The target is a TNase-like domain-containing protein from Gammaproteobacteria, and the sequence used here may cover just one domain of it. The site is a patch of strands bordered by a helix and loops, where small and hydrophobic residues lie among several arginines.

Target sequence: MQRYLFAALLITTMPGSAEVITCRVIGIADGNAFSCRTAEGQRLRVRMAEIDAPDLKQPYGSQARQTLSSHVFGKDVFLTIKGRDDQGRTLARVRAGDVDVNSDMVRTGTAWAYRGQLNDRTLLDLEAVAREFKRGIWSLHKSEQQPPWEWRKQTRSAAR

The binder is a 63-residue minibinder that meets this patch with its first helix, the following loop and the start of its second helix.

Starting sequence: MTQEQLQAVQEAMYDLNIDVFDFDPEEVLEAVEYILSGRTPPPRVELTPENLAIYEKLAEKLR

Computed backbone of the complex, before any changes:
Amino acid sequence: MQRYLFAALLITTMPGSAEVITCRVIGIADGNAFSCRTAEGQRLRVRMAEIDAPDLKQPYGSQARQTLSSHVFGKDVFLTIKGRDDQGRTLARVRAGDVDVNSDMVRTGTAWAYRGQLNDRTLLDLEAVAREFKRGIWSLHKSEQQPPWEWRKQTRSAAR
Amino acid sequence: MTQEQLQAVQEAMYDLNIDVFDFDPEEVLEAVEYILSGRTPPPRVELTPENLAIYEKLAEKLR
């Protein structure tokens, strides 16, 4: 007696499906980026998607690095892959435990919501609240609140 | 290796403007420990003249 398994292999391939991987954070570059190692031993260079924190040499830059470090350093994080940037870094939304790290960086005034390629509009609301309450970056003198993408234009040969 | 040791290595790297994307902190820690003690296993990374100079700066800062 032959038994045919018509297991409903609903192979749902959805365009734009997010790939999620686990990665242990081994180094923090700045408030935008870190390196991590997968269970397979691959080292990834991760750039946080949809936000932009001050570079290390910008005002609030070392504070932004330290804030990111407090969330992720030495931990296993979940990366929701959004693509790759022009430097070959993995663009990702990052979750550490129950914390949405990208959102928290904006909520605390530690990063801008990056409007150049923004899919999560709640980041704009989080930034507006952070500005209203003068959190982090927004407590600085106005001349020190230059967006990182404008700051980089001034230092265009700096590689990050 | 411990979290405290990795943190110290990264702080030294930041002070010397050494990028964690160019130098893996775990590999740096192995190299620095080898340089400072002489009794740890050789690091996994090859000690070329270029990267040895950087590891020696870091070792001196961490001494």

Every structure and every effect on binding below comes from computational prediction, and none has been measured.

## Variant 1: positions 6, 17, 19 and 24

L6→R/N17→T/D19→Y/D24→A is predicted to bind worse than the starting design, our first running best. Originally, binder L6 in helix 1 rests against target F73, while D24 in the binder's loop forms a salt bridge with target R37 and leans on target R43. Binder N17 and D19 only graze the surface. The variant has no reliable pose, so the loss of a hydrophobic contact and a charge pair is only a plausible explanation.

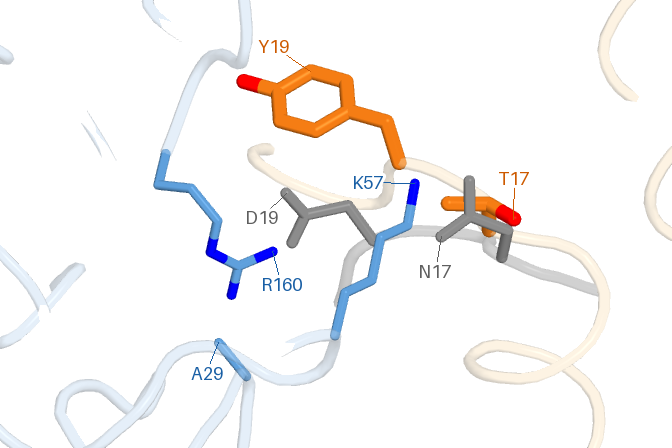
Binder swaps D19→Y and N17→T are laid onto the earlier pose near target A29, K57 and R160, with old side chains gray, new ones orange and target residues blue. Throughout, dashed lines are the polar contacts of just the one model drawn; only those that persist from model to model count as bonds in the text.

## Variant 2: positions 6, 7, 14 and 24

L6→Y/Q7→E/Y14→R/D24→N is predicted to impair binding. In the running best, binder Y14 lies against target I28 and R65 and hydrogen-bonds to the backbone of that isoleucine. An arginine here could repel target R65, and asparagine at binder position 24 lacks the charge that pairs with target R37. With four swaps and no dependable pose, neither idea can be singled out.

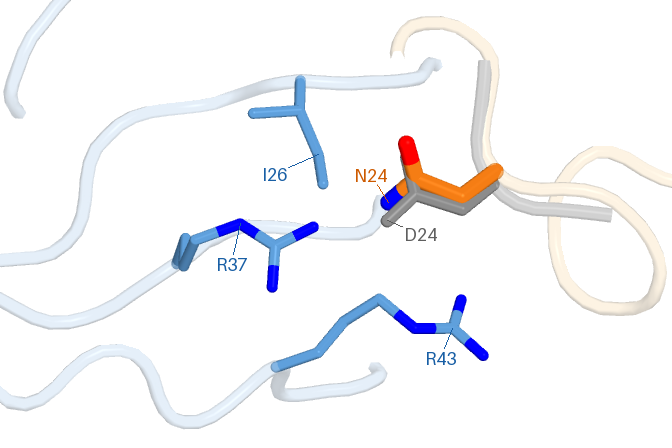
Binder swap D24→N is overlaid on the earlier pose beside target I26, R37 and R43.

## Variant 3: position 16

L16→A is predicted to be tolerated, with binding about the same. Neither side chain at this helix 1 position makes a lasting contact with the target, which probably explains the indifference. A backbone hydrogen bond appears between binder V20 and target R43 without any clear benefit, and the swap is not kept.

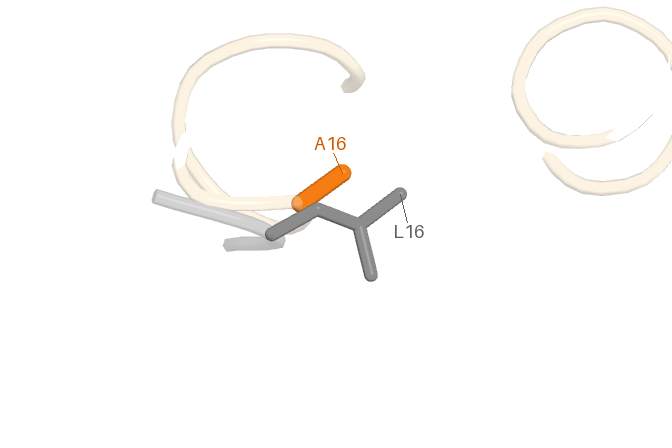
Binder swap L16→A is shown with no target residue near enough to draw.

## Variant 4: position 20

On its own, V20→A is predicted to diminish binding. The valine sits in the binder's loop and nestles against target I28 and A29. Alanine is smaller and would presumably cover less of that hydrophobic surface, although the variant cannot be placed with confidence.

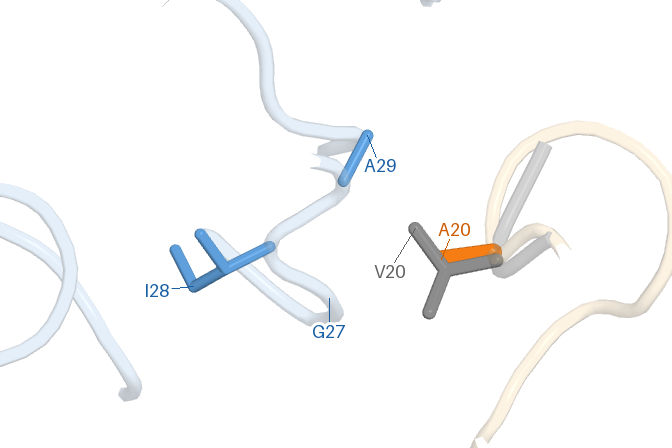
Binder swap V20→A appears next to target G27, I28 and A29.

## Variant 5: positions 3, 7, 10 and 21

The combination Q3→T/Q7→Y/Q10→E/F21→Y is predicted to be damaging. Binder Q3 and Q7 hardly reach the target, but binder Q10 hydrogen-bonds to the backbone of target I28, and binder F21 covers target A29, A33, F34, S35 and R45. Glutamate cannot donate a hydrogen bond as glutamine can, and tyrosine adds a polar group to a well-packed ring. Either might matter, but there is no trustworthy pose to check.

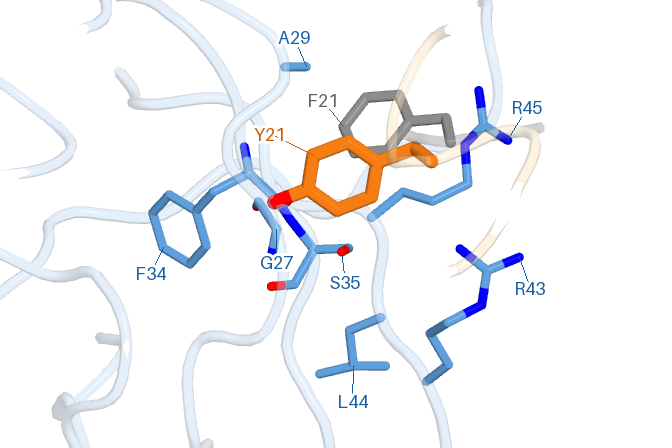
Binder swap F21→Y is superimposed on the earlier pose among target A29, F34, S35, R43 and R45.

## Variant 6: position 21

F21→Y alone is predicted to bind worse, so the starting design remains the running best. The only addition is a hydroxyl on the ring that lies across the target's strands. It may be crowded there, or lose water without finding a partner. Both are inferences, since the variant's placement is uncertain.

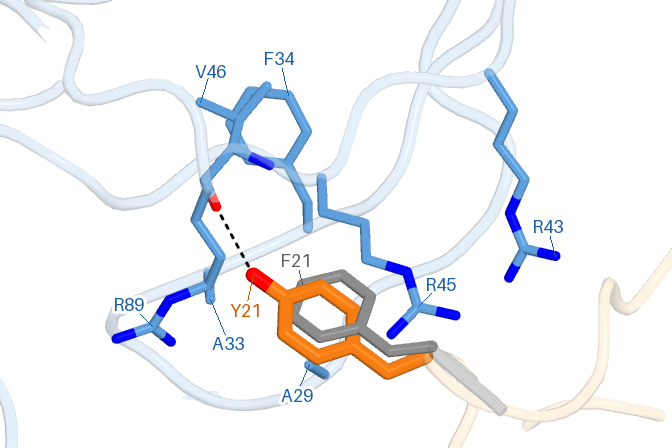
Binder swap F21→Y is shown with target A29, A33, F34, R45, V46 and R89.

## Variant 7: positions 3, 7, 20 and 21

Q3→N/Q7→R/V20→A/F21→W is predicted to boost binding greatly, and all four swaps enter the running best. Binder W21 keeps the contacts with target A29, A33 and R45, and trades target F34 and S35 for V46, R89 and R160. Its broad indole ring is well suited to lying against small hydrophobic residues and long arginine side chains.

In helix 1, two marginal positions become engaged. Binder N3 hydrogen-bonds to the backbone of target G74, while binder R7 bonds to target S69 and rests on target F73. Elsewhere, binder D19 gains a salt bridge to target R160, and binder P25 settles onto target I26. Binder A20 only brushes the surface that valine covered. Since V20→A was unfavorable alone, the other swaps may outweigh or accommodate it, but none can take sole credit.

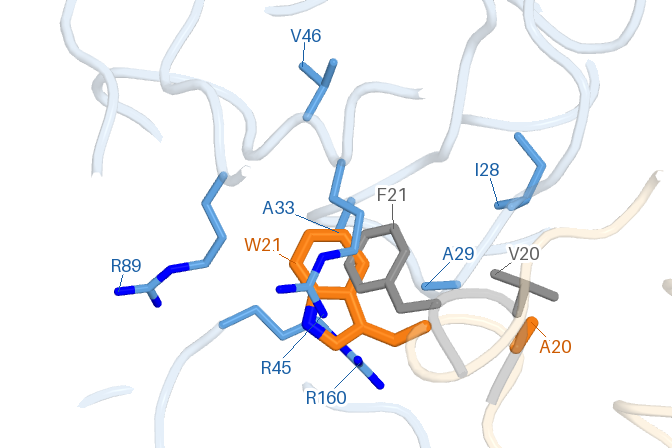
Binder swaps F21→W and V20→A are drawn with target I28, A29, A33, R45, V46, R89 and R160.

## Variant 8: position 19

Against the new running best, D19→I is predicted to be severely damaging. The aspartate in the binder's loop pairs with target R160, which a branched hydrocarbon cannot do. No convincing pose emerges, but the result suggests that this position prefers an acidic, or at least polar, side chain.

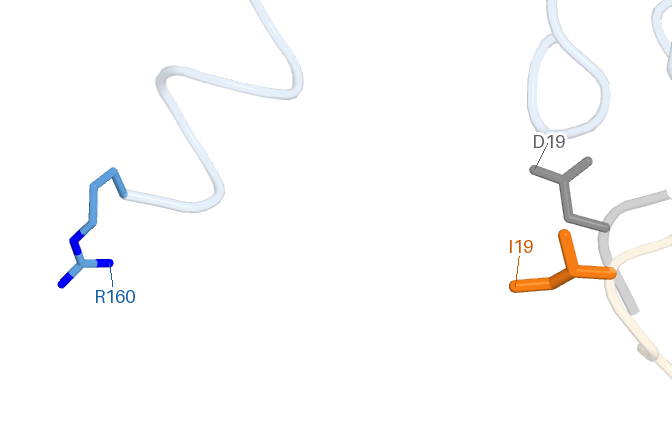
Binder swap D19→I is shown beside target R160.

## Variant 9: position 10

Q10→N is predicted to improve binding and is carried forward. The glutamine in helix 1 lies over target G27 and hydrogen-bonds to the backbone of target I28. Asparagine keeps both interactions and adds a bond to the backbone of target I26. Shortening the side chain by one methylene seems to align the amide better with the strand. The gain comes even though binder R7 loses its bond to target S69.

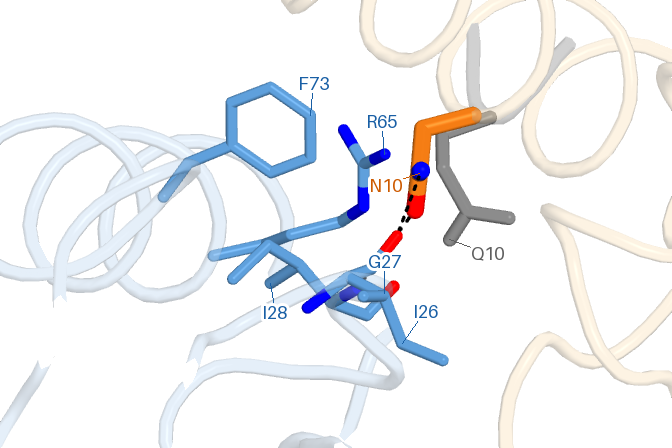
Binder swap Q10→N appears with target I26, G27, I28, R65 and F73.

## Variant 10: positions 3, 10, 21 and 33

With N3→I/N10→Q/W21→F/E33→K, the design is predicted to bind far worse. Binder I3 touches target F73 and G74 but gives up the hydrogen bond to the latter, and binder Q10 loses the bond to target I26. Binder F21 returns to target F34 and S35, leaving target V46 and R160, while binder position 33 has no stable contact either way. Undoing the previous gain at position 10 probably contributes, though the shares cannot be separated.

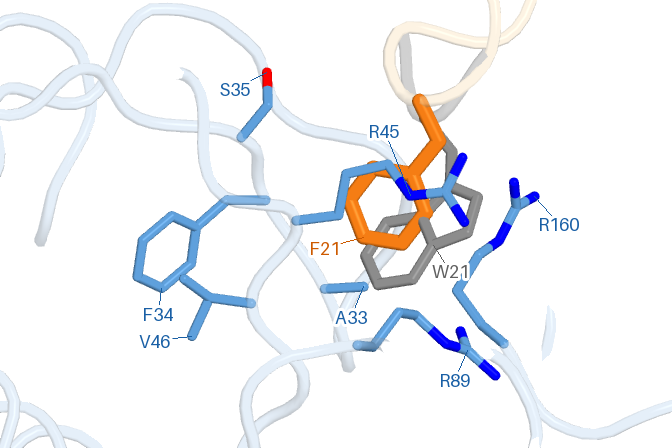
Binder swap W21→F is shown among target A33, F34, S35, R45, V46, R89 and R160.

## Variant 11: positions 10, 19, 23 and 25

N10→Y/D19→V/F23→W/P25→M is predicted to diminish binding sharply. The swaps replace the compact amide that bonds to the target's strand, the acid that pairs with target R160, a ring that skims target R43 and the proline on target I26. The new contacts cannot be read reliably, but the earlier single swaps make binder positions 10 and 19 the leading suspects.

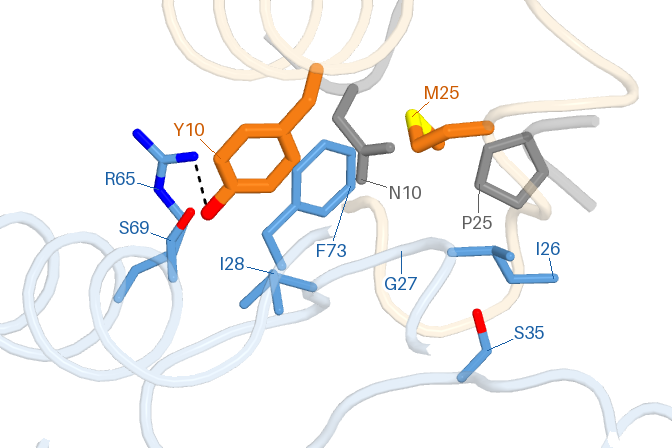
Binder swaps N10→Y and P25→M are drawn near target I26, G27, I28, S35 and F73.

## Variant 12: positions 7, 20, 21 and 46

R7→K/A20→V/W21→F/E46→D is predicted to leave binding about level, so the running best stands. Binder K7 lies on target F73 as the arginine did, and binder position 46 makes no persistent contact. Binder F21 again exchanges target V46 and R160 for F34 and S35, but now binder V20 extends onto target I28 and A29, and binder D24 gains a salt bridge to target R43. A larger residue at position 20 may compensate for a smaller ring at 21.

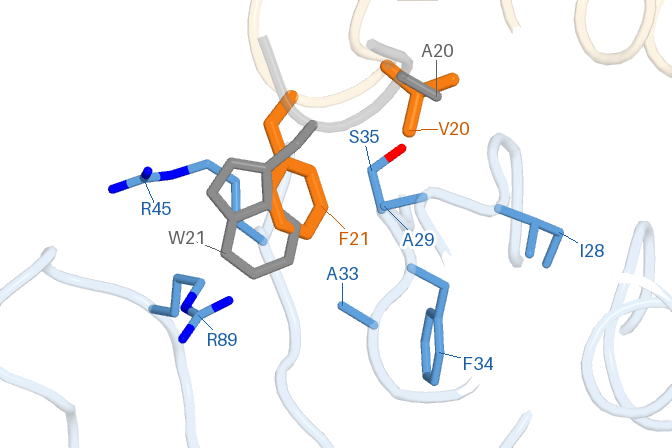
Binder swaps W21→F and A20→V appear with target I28, A29, A33, F34, S35, R45 and R89.

## Variant 13: position 21

The single swap W21→E is predicted to impair binding heavily. Glutamate does form salt bridges with target R45 and R89, and the backbone bond to target R43 survives. However, the ring's packing is gone, binder D19 parts from target R160, and binder A20 leaves target G27. Even among arginines, matching the charge appears to be a poor substitute for covering the surface with an aromatic ring.

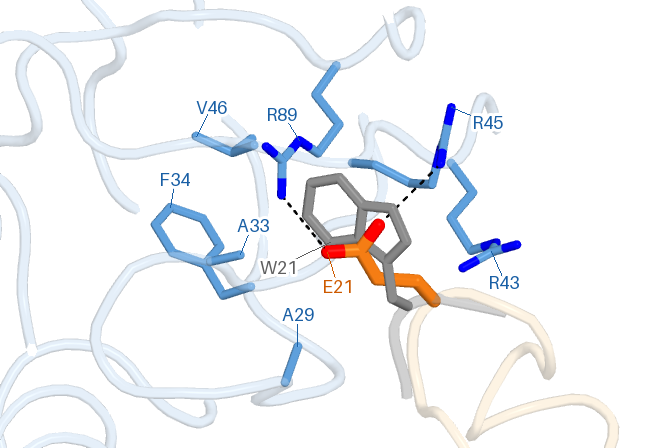
Binder swap W21→E is shown with target A29, A33, R43, R45, V46 and R89.

## Variant 14: position 19

D19→L is predicted to bind much worse. The salt bridge to target R160 disappears, and the leucine makes only a glancing contact with target L56. Isoleucine and leucine fare alike despite their different branching, which points to the loss of charge or polarity more than to a particular shape.

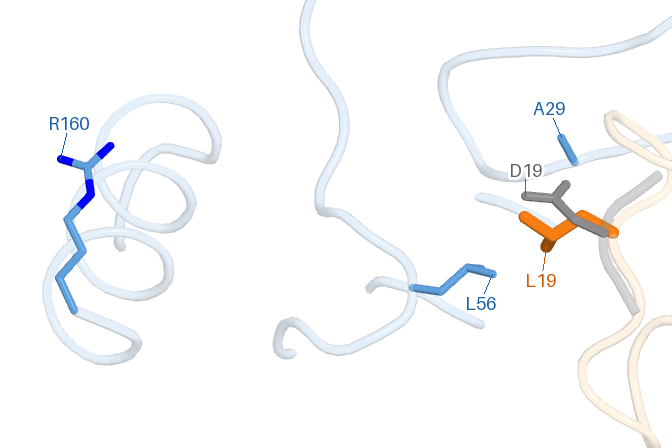
Binder swap D19→L is drawn near target A29, L56 and R160.

## Variant 15: positions 7, 14, 20 and 26

Together, R7→I/Y14→I/A20→E/E26→Y are predicted to be highly damaging. In the running best, binder R7 contacts target F73, binder Y14 lies against target L56 and R65, and binder A20 sits close over target G27. Binder E26 in helix 2 forms salt bridges with target R24 and R37. Removing that acid while pushing another into the snug space at position 20 could be costly, though no credible pose is available to confirm it.

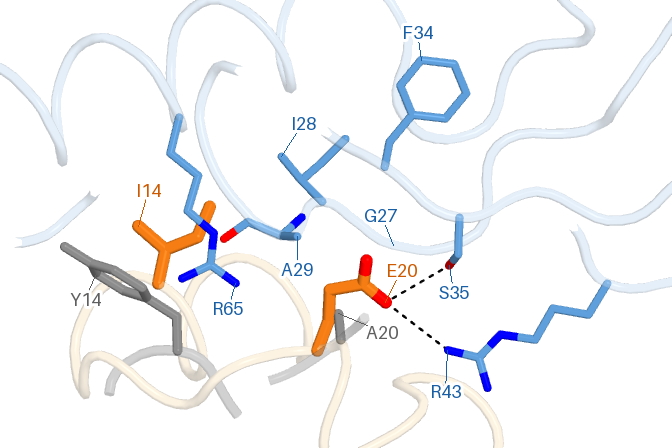
Binder swaps A20→E and Y14→I are shown with target G27, I28, A29, R43 and R65.

## Variant 16: position 22

D22→E is predicted to be tolerated without real gain, and it is not retained. The aspartate in the binder's loop scarcely reaches target R43 and R45, whereas the longer glutamate forms a salt bridge with the latter. The contacts alone do not explain why this adds nothing. The cost of ordering and desolvating the side chains may cancel the attraction.

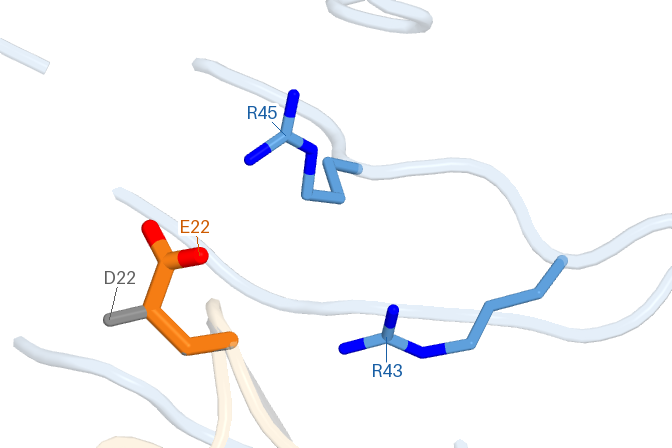
Binder swap D22→E appears beside target R43 and R45.

## Variant 17: positions 3, 11, 21 and 24

N3→I/E11→S/W21→E/D24→Y is predicted to diminish binding drastically. It includes W21→E, already very unfavorable alone. It also removes the amide that bonds to target G74 and the acids that pair with target R65 and R37. The pose is unresolved, and the separate cost of those other swaps is unknown.

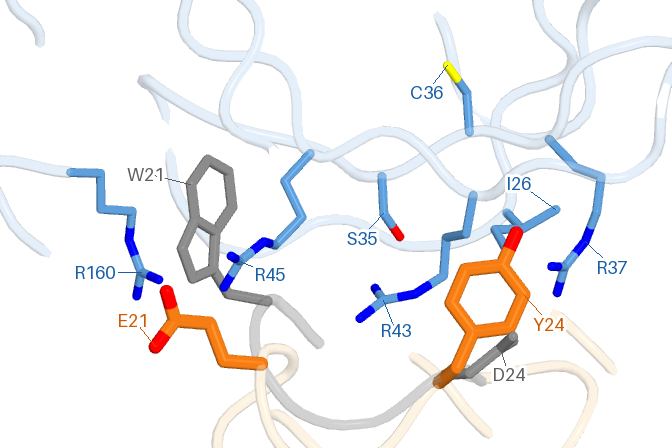
Binder swaps W21→E and D24→Y are laid onto the earlier pose near target I26, S35, R37, R43, R45 and R160.

## Variant 18: positions 5, 7, 20 and 21

Q5→E/R7→K/A20→V/W21→F is predicted to bind about as well as the running best, which stays in place. Binder position 5 has no consistent contact, binder K7 stays on target F73, and the binder's V20 and F21 pack as in variant 12. Binder F21 adds a backbone hydrogen bond with target R45, and binder D24 pairs with target R43. These gains may offset the loss of the bridge between binder D19 and target R160. That bridge seems dispensable here, so its loss may not be the whole reason that hydrophobic residues fare poorly at position 19.

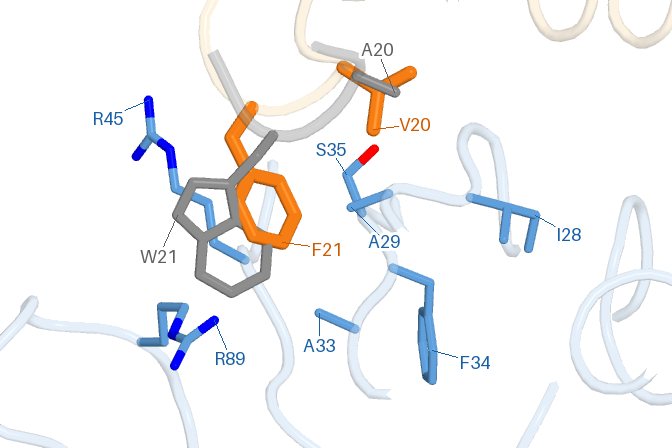
Binder swaps W21→F and A20→V are drawn against target I28, A29, A33, F34, S35, R45 and R89.

## What the target wants

The overall best is variant 9, which carries Q3→N/Q7→R/Q10→N/V20→A/F21→W. It is predicted to bind far better than the starting design, and its interface is modelled with confidence.

Final sequence: MTNEQLRAVNEAMYDLNIDAWDFDPEEVLEAVEYILSGRTPPPRVELTPENLAIYEKLAEKLR

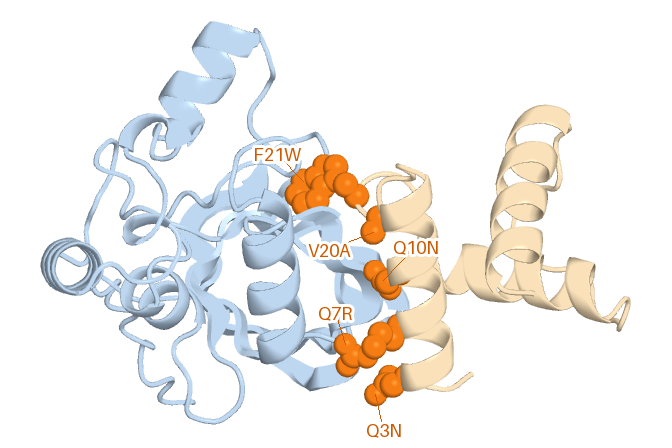
The whole final complex shows the target in pale blue and the binder in pale orange, with side chains that differ from the start as orange spheres.

The predictions favor an aromatic ring at binder position 21, spread over target A29, A33 and the neighboring arginines, with a small hydrophobic residue at position 20. Tryptophan with alanine and phenylalanine with valine appear in designs that fare about equally. They also favor asparagine at binder position 10, bonding to the backbone of target I26 and I28, and aspartate at binder position 19, near target R160.

The supporting contacts are less certain, because none was changed in isolation. Binder N3 offers an amide to target G74, while binder L6, R7, Y14 and P25 supply packing around target I26, L56, R65 and F73. The binder's acids E11, D24 and E26 meet the target's R65, R37 and R24.

The predictions argue against glutamate or tyrosine at binder position 21, hydrophobic residues at 19, and trimming position 20 to alanine while 21 is phenylalanine. Although the site is rich in arginine, an extra salt bridge brings no automatic predicted gain. The favored designs keep their acids around an interface built on aromatic packing and hydrogen bonds to the target's backbone.